The nanobody described here covers a patch of strands and helices on a DUF4286 domain-containing protein from Bacteroidota. The strands present greasy side chains and stretches of backbone, the helices carry many charged groups, and loops border the site. The structures and outcomes that follow are computed predictions, plausible but untested by experiment.

Target sequence: MIIYNVTIKVANAIVTDWEAWMKTEHLPDMMKTGKFSGYRMCALEEVTDDDDSRTFVVQYECENMEAYRSYITEHSEMMRQDGIKRFGSQFIAFRTIMEMIQKG

Starting nanobody: EVQLVESGGGLVQPGGSLTLSCAASGSVARNFEIAWYRQAPGKKRELVAEIDSIGDTFYMDSVKGRFTISRDNAKNSVYLQMNSLRAEDTAVYYCAATELGPGGQIKRHWGQGTLVTVSS

Co-folded model of the target and the binder:
Amino acid sequence: MIIYNVTIKVANAIVTDWEAWMKTEHLPDMMKTGKFSGYRMCALEEVTDDDDSRTFVVQYECENMEAYRSYITEHSEMMRQDGIKRFGSQFIAFRTIMEMIQKG
Amino acid sequence: EVQLVESGGGLVQPGGSLTLSCAASGSVARNFEIAWYRQAPGKKRELVAEIDSIGDTFYMDSVKGRFTISRDNAKNSVYLQMNSLRAEDTAVYYCAATELGPGGQIKRHWGQGTLVTVSS
């Protein structure tokens, strides 16, 4: 199983609207691509940014690298444009690809 | 500390081309994401293009098909090839490098900028 990990730094000014958009629109839309079998969304605790922001982590579950590459090729550009169109530069994302080697 | 130095800006006529370079000094971790931003007079800084550590790219619609971002890990450099330039591309262009800090937080480093002017 592959984990598509997205770390997001979100300006406090937009956090409420960004969280609502994530929960009601973006996360459902990501699942509708059919490339992910699930997700988890967490807020980063115990770390304070100097820029008056909150940091979140979303981990999407992918069956394999082929499913991930298919998402990148077929959907990723549109999904990223939607966020940038709505919120501009008030959030920053960092993306990491990981293999799940153990689950408890 | 990561330091970023942009170069390649200048004056060019509409329809012309420029190549911007971003040279990194210090150790650039494999998982850094590199992006080009631009800021026109009186406007907010905006994303132009982004390349991750494995070479996947993203372009804003305003530049897609005209600009190409690429990465040369051996030279610790990222490039922005700008073709079919328009007056609205006039801006200061900034290179940015993004990494995760020890606590998993986002850390971003900025260059000083290079001016691109598209004018007759």

Residues are numbered sequentially along each chain, not by an antibody scheme. Each step makes its swaps in the parent sequence, meaning the best binder so far.

## Step 1: Both sides of CDR3

With p.Gly103Glu + p.Arg108His, predicted affinity is essentially unchanged. The binder's Gly103 only grazes the target, whereas Glu103 rests against target Val47 and hydrogen-bonds to Thr48. His108 keeps the arginine's contact with target Ile92. Binder Ile106 loses some of its packing, which may offset the gains. The parent sequence stays.

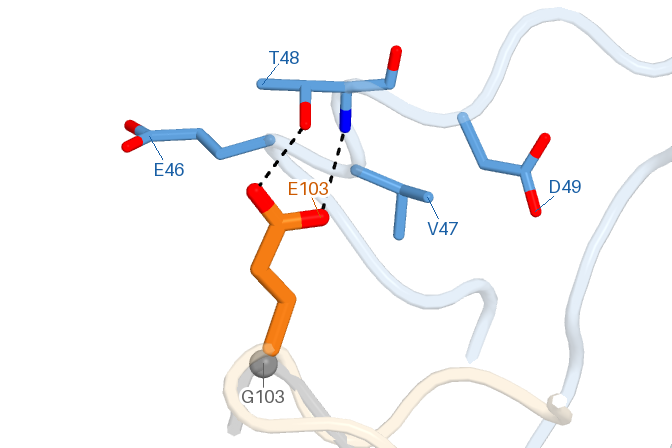
The p.Gly103Glu swap beside target Glu46 to Asp49, with the old residue in gray, the new in orange and the target's in blue. Throughout, dashed lines are the polar contacts of just the one model drawn; a bond that most other predictions lack is treated as absent in the text.

## Step 2: Positions 54 and 104

The pair p.Ile54Gln + p.Gly104Val comes out behind in the prediction. In CDR2, Gln54 merely brushes target Arg69, as isoleucine does. In CDR3, Val104 gains contact with target Leu44. These contacts do not explain the setback, though the loop may need glycine's flexibility.

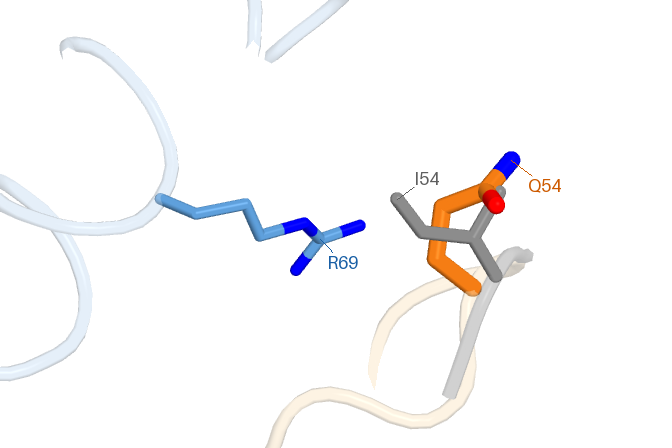
The p.Ile54Gln swap near target Arg69.

## Step 3: A ring at 108

On its own, p.Arg108Phe is predicted to diminish binding. Both side chains lie against target Ile92, so the contacts offer no clear cause. This CDR3 position may be partly exposed to water and better suited to a polar group.

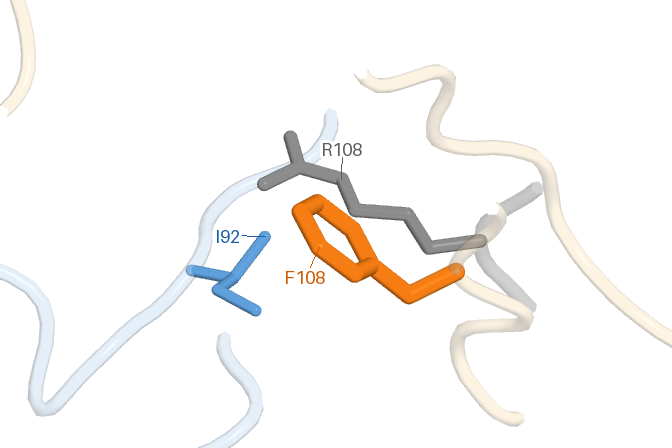
The p.Arg108Phe swap next to target Ile92.

## Step 4: CDR2 against the helices

Making p.Asp56Ser + p.Phe58Met leaves the prediction about level. Ser56 trades a salt bridge with target Arg69 for contact with Ile72, and Met58 loses the ring's reach to target Ile84. New salt bridges elsewhere, to target Arg80 and Arg95, may compensate. Neither swap is kept.

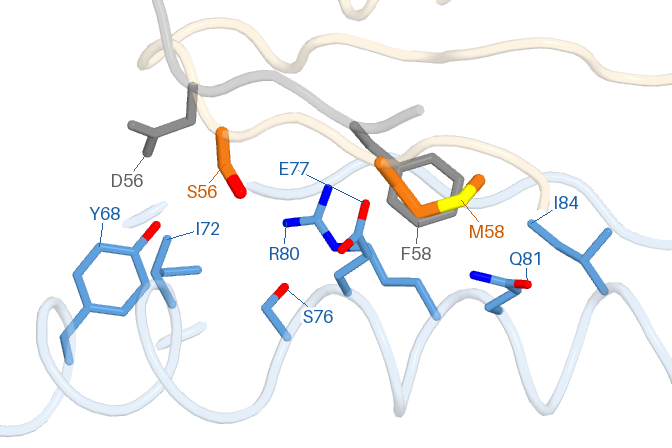
The p.Asp56Ser + p.Phe58Met swaps with target residues including Ile72, Glu77, Arg80, Gln81 and Ile84.

## Step 5: Tyrosine at 54

With p.Ile54Tyr, predicted affinity increases. Where isoleucine hardly reaches the target, tyrosine lies against the target's strand residues Thr96 and Ile97 and hydrogen-bonds to the Ile97 backbone. A ring tipped with a hydroxyl seems well suited to a strand that offers both greasy surface and polar backbone. Binder Glu33 and Asp61 also gain salt bridges to target Arg95 and Lys85, respectively. This design becomes the parent sequence.

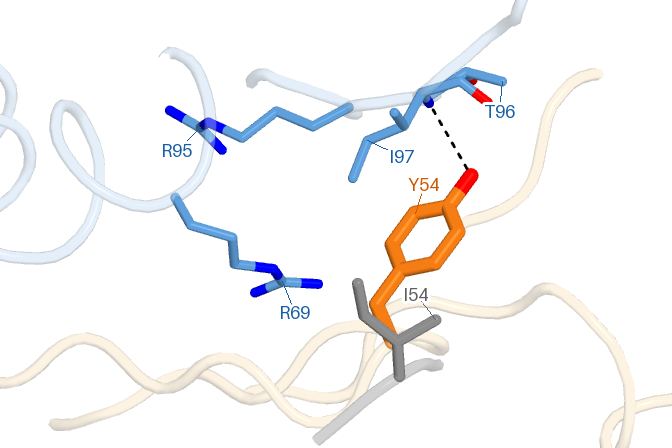
The p.Ile54Tyr swap with target Arg69, Arg95, Thr96 and Ile97.

## Step 6: Aromatics in CDR3

The combination p.Thr98Trp + p.Leu100Tyr comes out far behind in the prediction. Trp98 still touches target Phe94, adding contact with Ile92 and a hydrogen bond to the Ala93 backbone. Tyr100 keeps leucine's partners, target Thr7 and Phe94. The contacts do not account for the drop, but two bulky rings may crowd the space around Phe94.

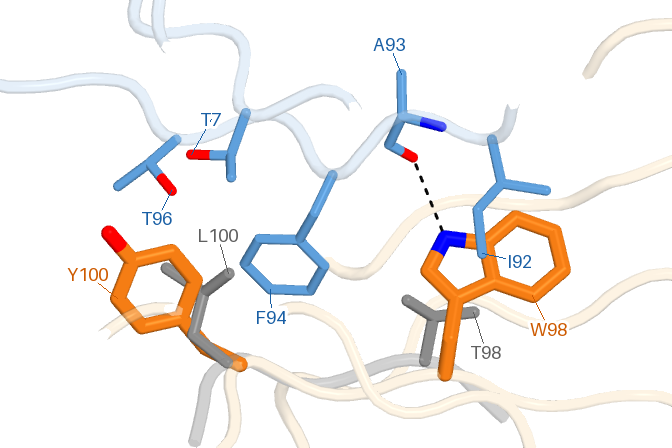
The p.Thr98Trp + p.Leu100Tyr swaps with target Thr7, Ile92, Ala93, Phe94 and Thr96.

## Step 7: Positions 33 and 100

Predicted affinity decreases sharply with p.Glu33Phe + p.Leu100Thr. In CDR1, Phe33 touches target Phe94 and Arg95 but cannot make glutamate's salt bridge or hydrogen bond to Arg95. In CDR3, the smaller Thr100 loses target Thr7. Either the ring's bulk or the thinner hydrophobic cover could be responsible.

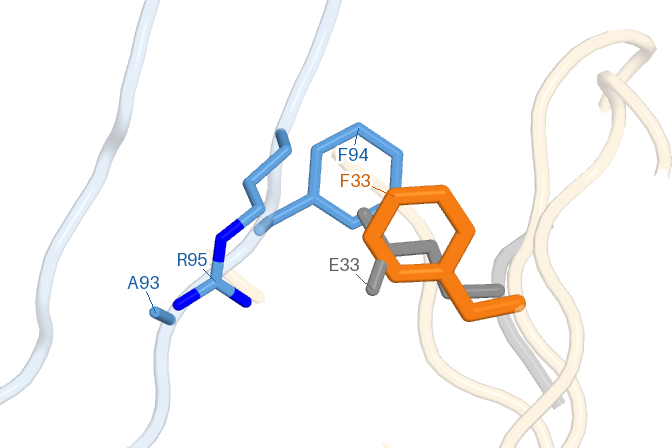
The p.Glu33Phe swap beside target Ala93, Phe94 and Arg95.

## Step 8: Glutamine at 106

The single swap p.Ile106Gln is predicted to diminish binding greatly. This CDR3 isoleucine nestles between two target strands, touching Thr7 to Lys9 and Ile92 to Phe94. Glutamine hydrogen-bonds to the backbone of target Thr7 and Ile92 but gives up much of that packing, and binder Glu33 loses its salt bridge. The new bonds probably cannot repay the cost of burying a polar amide.

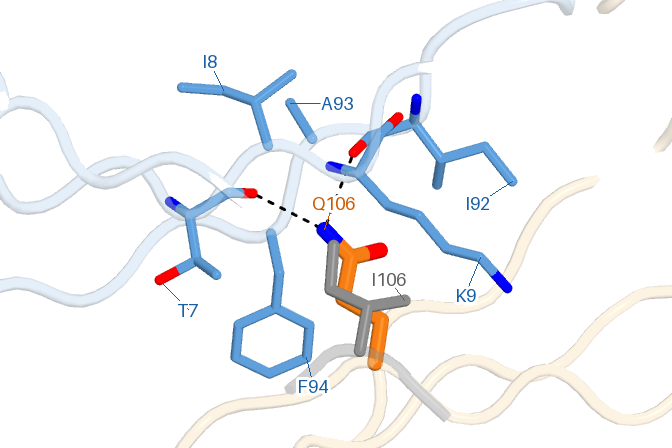
The p.Ile106Gln swap with target Thr7 to Lys9 and Ile92 to Phe94.

## Step 9: Positions 106 and 108

Together, p.Ile106Leu + p.Arg108Gln come out ahead in the prediction. Leu106 touches the same target residues as isoleucine, Gln108 stays on target Ile92, and binder Gln105 gains a hydrogen bond to the backbone of target Thr48. Leucine's branching may fit better, or a neutral side chain may suit position 108, but the two effects cannot be separated. Both swaps enter the parent sequence.

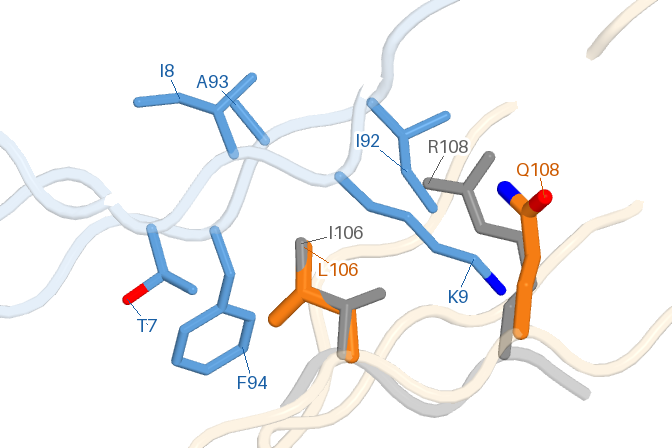
The p.Ile106Leu + p.Arg108Gln swaps with target Thr7 to Lys9 and Ile92 to Phe94.

## Step 10: Moving a negative charge

With p.Glu33Gln + p.Leu106Glu, predicted affinity decreases. Gln33 exchanges its links to target Arg95 for a hydrogen bond to the Ala93 backbone. Glu106 bonds to the backbone of target Phe94 but loses Ile8 and Ala93. A charge in this greasy site is a plausible cause, although the swap at 33 may contribute.

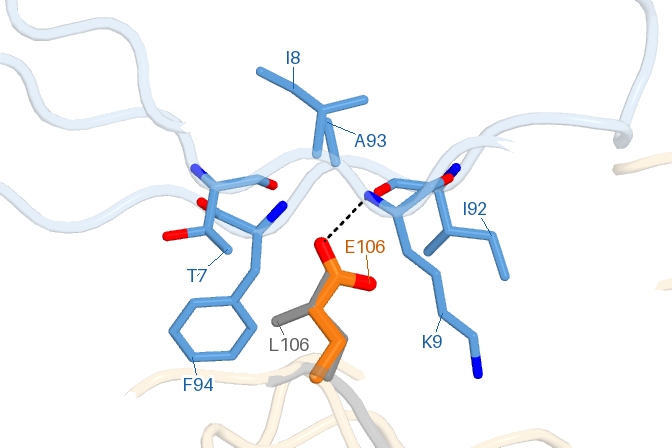
The p.Leu106Glu swap among target Thr7 to Lys9 and Ile92 to Phe94.

## Step 11: Positions 54 and 105

The design carrying p.Tyr54Ile + p.Gln105Trp falls behind in the prediction. Ile54 touches target Ile97 but loses Thr96 and the backbone hydrogen bond. Trp105 abandons hydrogen bonds to target Thr48 and Asp49 and settles against Leu44, Glu46 and Thr55. Undoing step 5 probably costs something, while the tryptophan's own effect is unknown.

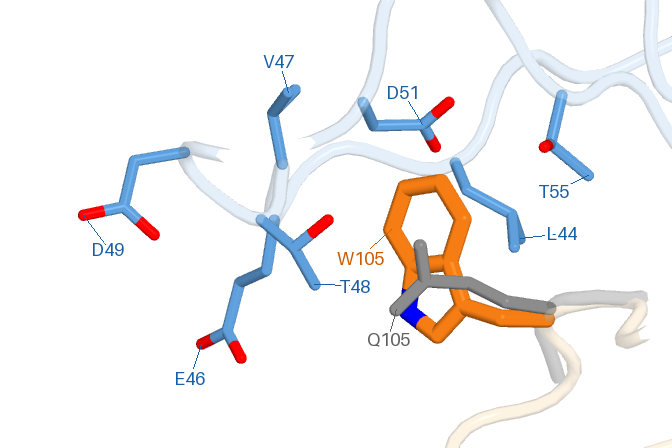
The p.Gln105Trp swap with target residues including Leu44, Glu46, Thr48, Asp49 and Thr55.

## Step 12: Positions 59 and 106

Introducing p.Tyr59Gln + p.Leu106Phe is predicted to diminish binding severely. In CDR2, residue 59 still bonds to target Gln81 through its own backbone, and Phe106 keeps all of leucine's partners. The ring may be too large for the site. Alternatively, losing the tyrosine may disturb its neighbours, since binder Met60 leaves target Gln81 and binder Asp61 approaches the like charge of target Glu77.

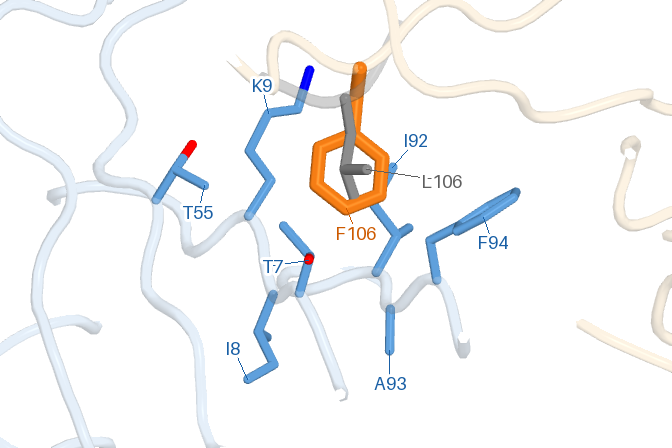
The p.Leu106Phe swap with target Thr7 to Lys9, Thr55 and Ile92 to Phe94.

## Step 13: Tryptophan at 54

After p.Tyr54Trp, predicted affinity decreases. Tryptophan spreads across target Arg95, Thr96 and Ile97 but lacks the hydrogen bond to the Ile97 backbone, and binder Gln105 loses its bond to target Thr48. This suggests that tyrosine's hydroxyl matters more here than extra ring surface.

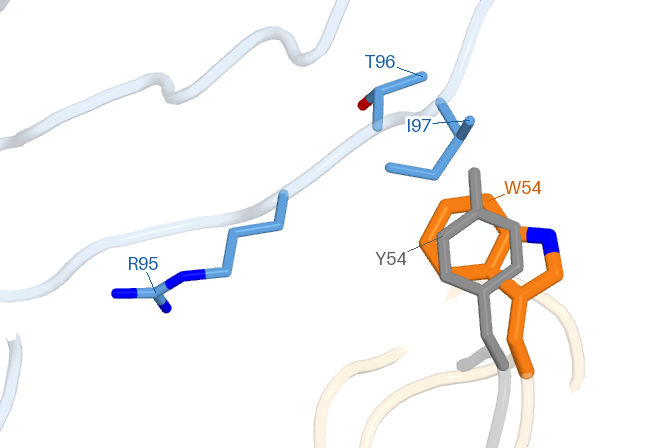
The p.Tyr54Trp swap beside target Arg95, Thr96 and Ile97.

## Step 14: Threonine at 105

The swap p.Gln105Thr makes little predicted difference and is not kept. Threonine touches target Val47 and Asp49 without glutamine's hydrogen bonds, while the backbone of binder Leu106 gains one to target Lys9. Bonds to this target loop may be worth little because water competes for them.

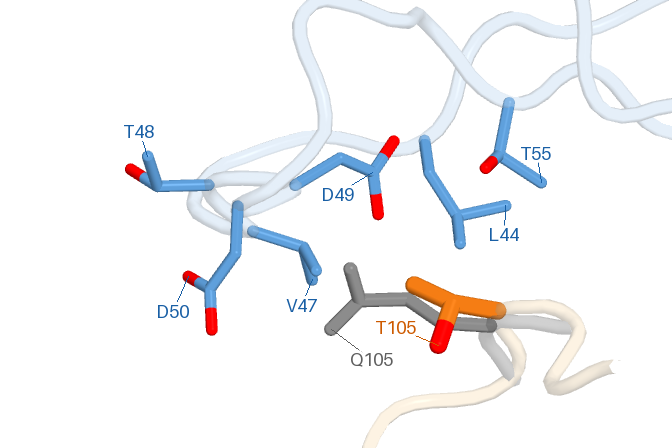
The p.Gln105Thr swap near target Leu44, Val47 to Asp50 and Thr55.

## Step 15: Reversing a CDR1 charge

With p.Glu33Lys, predicted affinity holds roughly steady. Lysine loses the links to target Arg95 and sits near the like charge of Arg80, but it keeps Phe94 and bonds to the Ala93 backbone. Binder Asp52 takes over the salt bridge to Arg95, which may be why the acid at 33 is dispensable. The parent sequence stays.

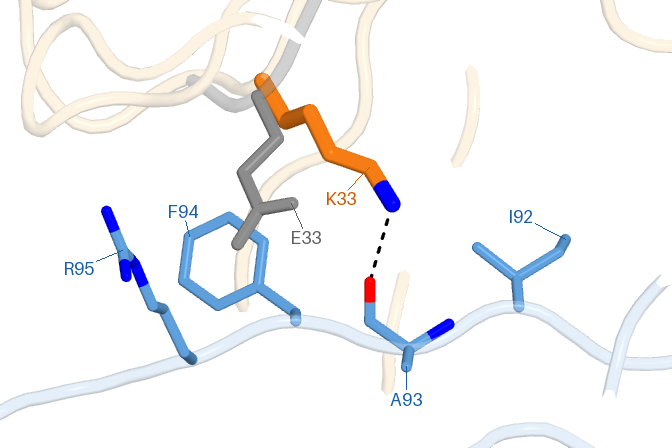
The p.Glu33Lys swap with target Ile92 to Arg95.

## Step 16: Threonine at 103

The p.Gly103Thr design comes out about even in the prediction and is set aside. Like glycine, threonine only skims target Leu44, and binder Gln105 loses contact with target Val47 and Thr48 at no evident cost. This edge of the interface appears tolerant.

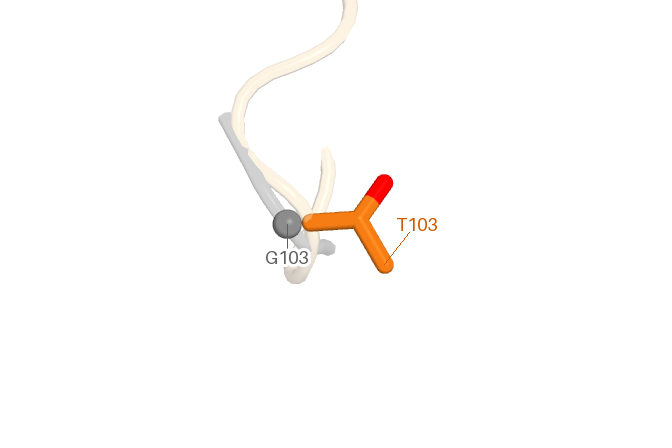
The p.Gly103Thr swap, with no target residue close enough to draw.

## Step 17: Positions 33 and 53

The pair p.Glu33Thr + p.Ser53Ile is predicted to boost binding. Thr33 gives up the links to target Arg95 but stays against Phe94. In CDR2, Ser53 has no lasting contact, whereas Ile53 reaches that same ring. Fuller hydrophobic cover of Phe94 is a likely explanation, though neither swap is tested alone. Both are kept.

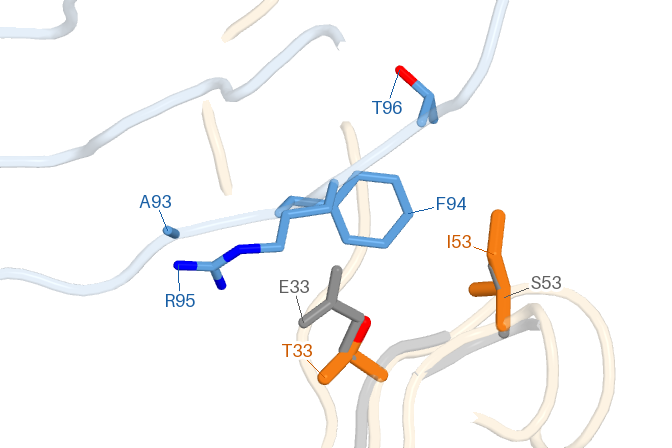
The p.Glu33Thr + p.Ser53Ile swaps with target Ala93 to Thr96.

## What this target wants

The best design carries p.Glu33Thr + p.Ser53Ile + p.Ile54Tyr + p.Ile106Leu + p.Arg108Gln. It comes out far ahead of the starting nanobody in the prediction, with a confidently modelled interface.

Final nanobody: EVQLVESGGGLVQPGGSLTLSCAASGSVARNFTIAWYRQAPGKKRELVAEIDIYGDTFYMDSVKGRFTISRDNAKNSVYLQMNSLRAEDTAVYYCAATELGPGGQLKQHWGQGTLVTVSS

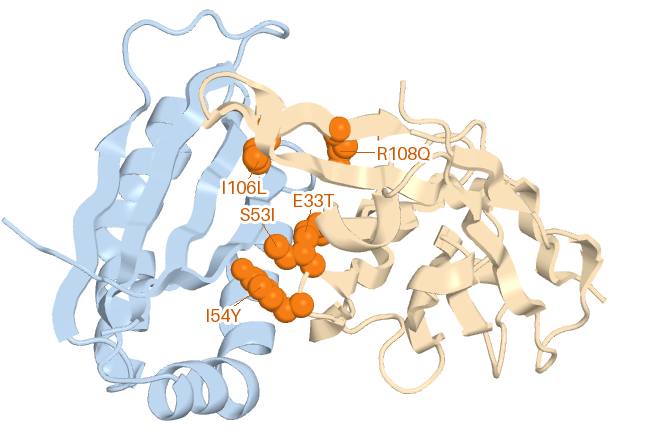
The whole final complex, with the target in pale blue, the binder in pale orange and the side chains that differ from the start as orange spheres.

On the target's strands, the predictions favor well-fitted hydrophobic side chains. Binder position 106 does best with a medium-sized aliphatic residue such as leucine, and position 54 with a tyrosine that reaches the backbone of target Ile97. Around target Phe94, the favored binder set is Thr33, Ile53 and Leu100, with Gln108 beside target Ile92.

On the helices, the best model retains salt bridges from binder Glu50, Asp56 and Lys64 to target Arg80, Arg69 and Glu77, respectively, and adds one from binder Asp61 to target Lys85. Binder Phe58 lies among them. Most of these positions are never varied, so their individual worth is unknown.

The predictions disfavor glutamine at binder position 106, tryptophan at 54 and phenylalanine at 108. Paired swaps also argue, less directly, against a charge or ring at 106 and against bulky aromatics around target Phe94. Modest polar swaps at 103 and 105 change little, and extra hydrogen bonds are no guarantee of higher predicted affinity, especially where they replace close hydrophobic packing.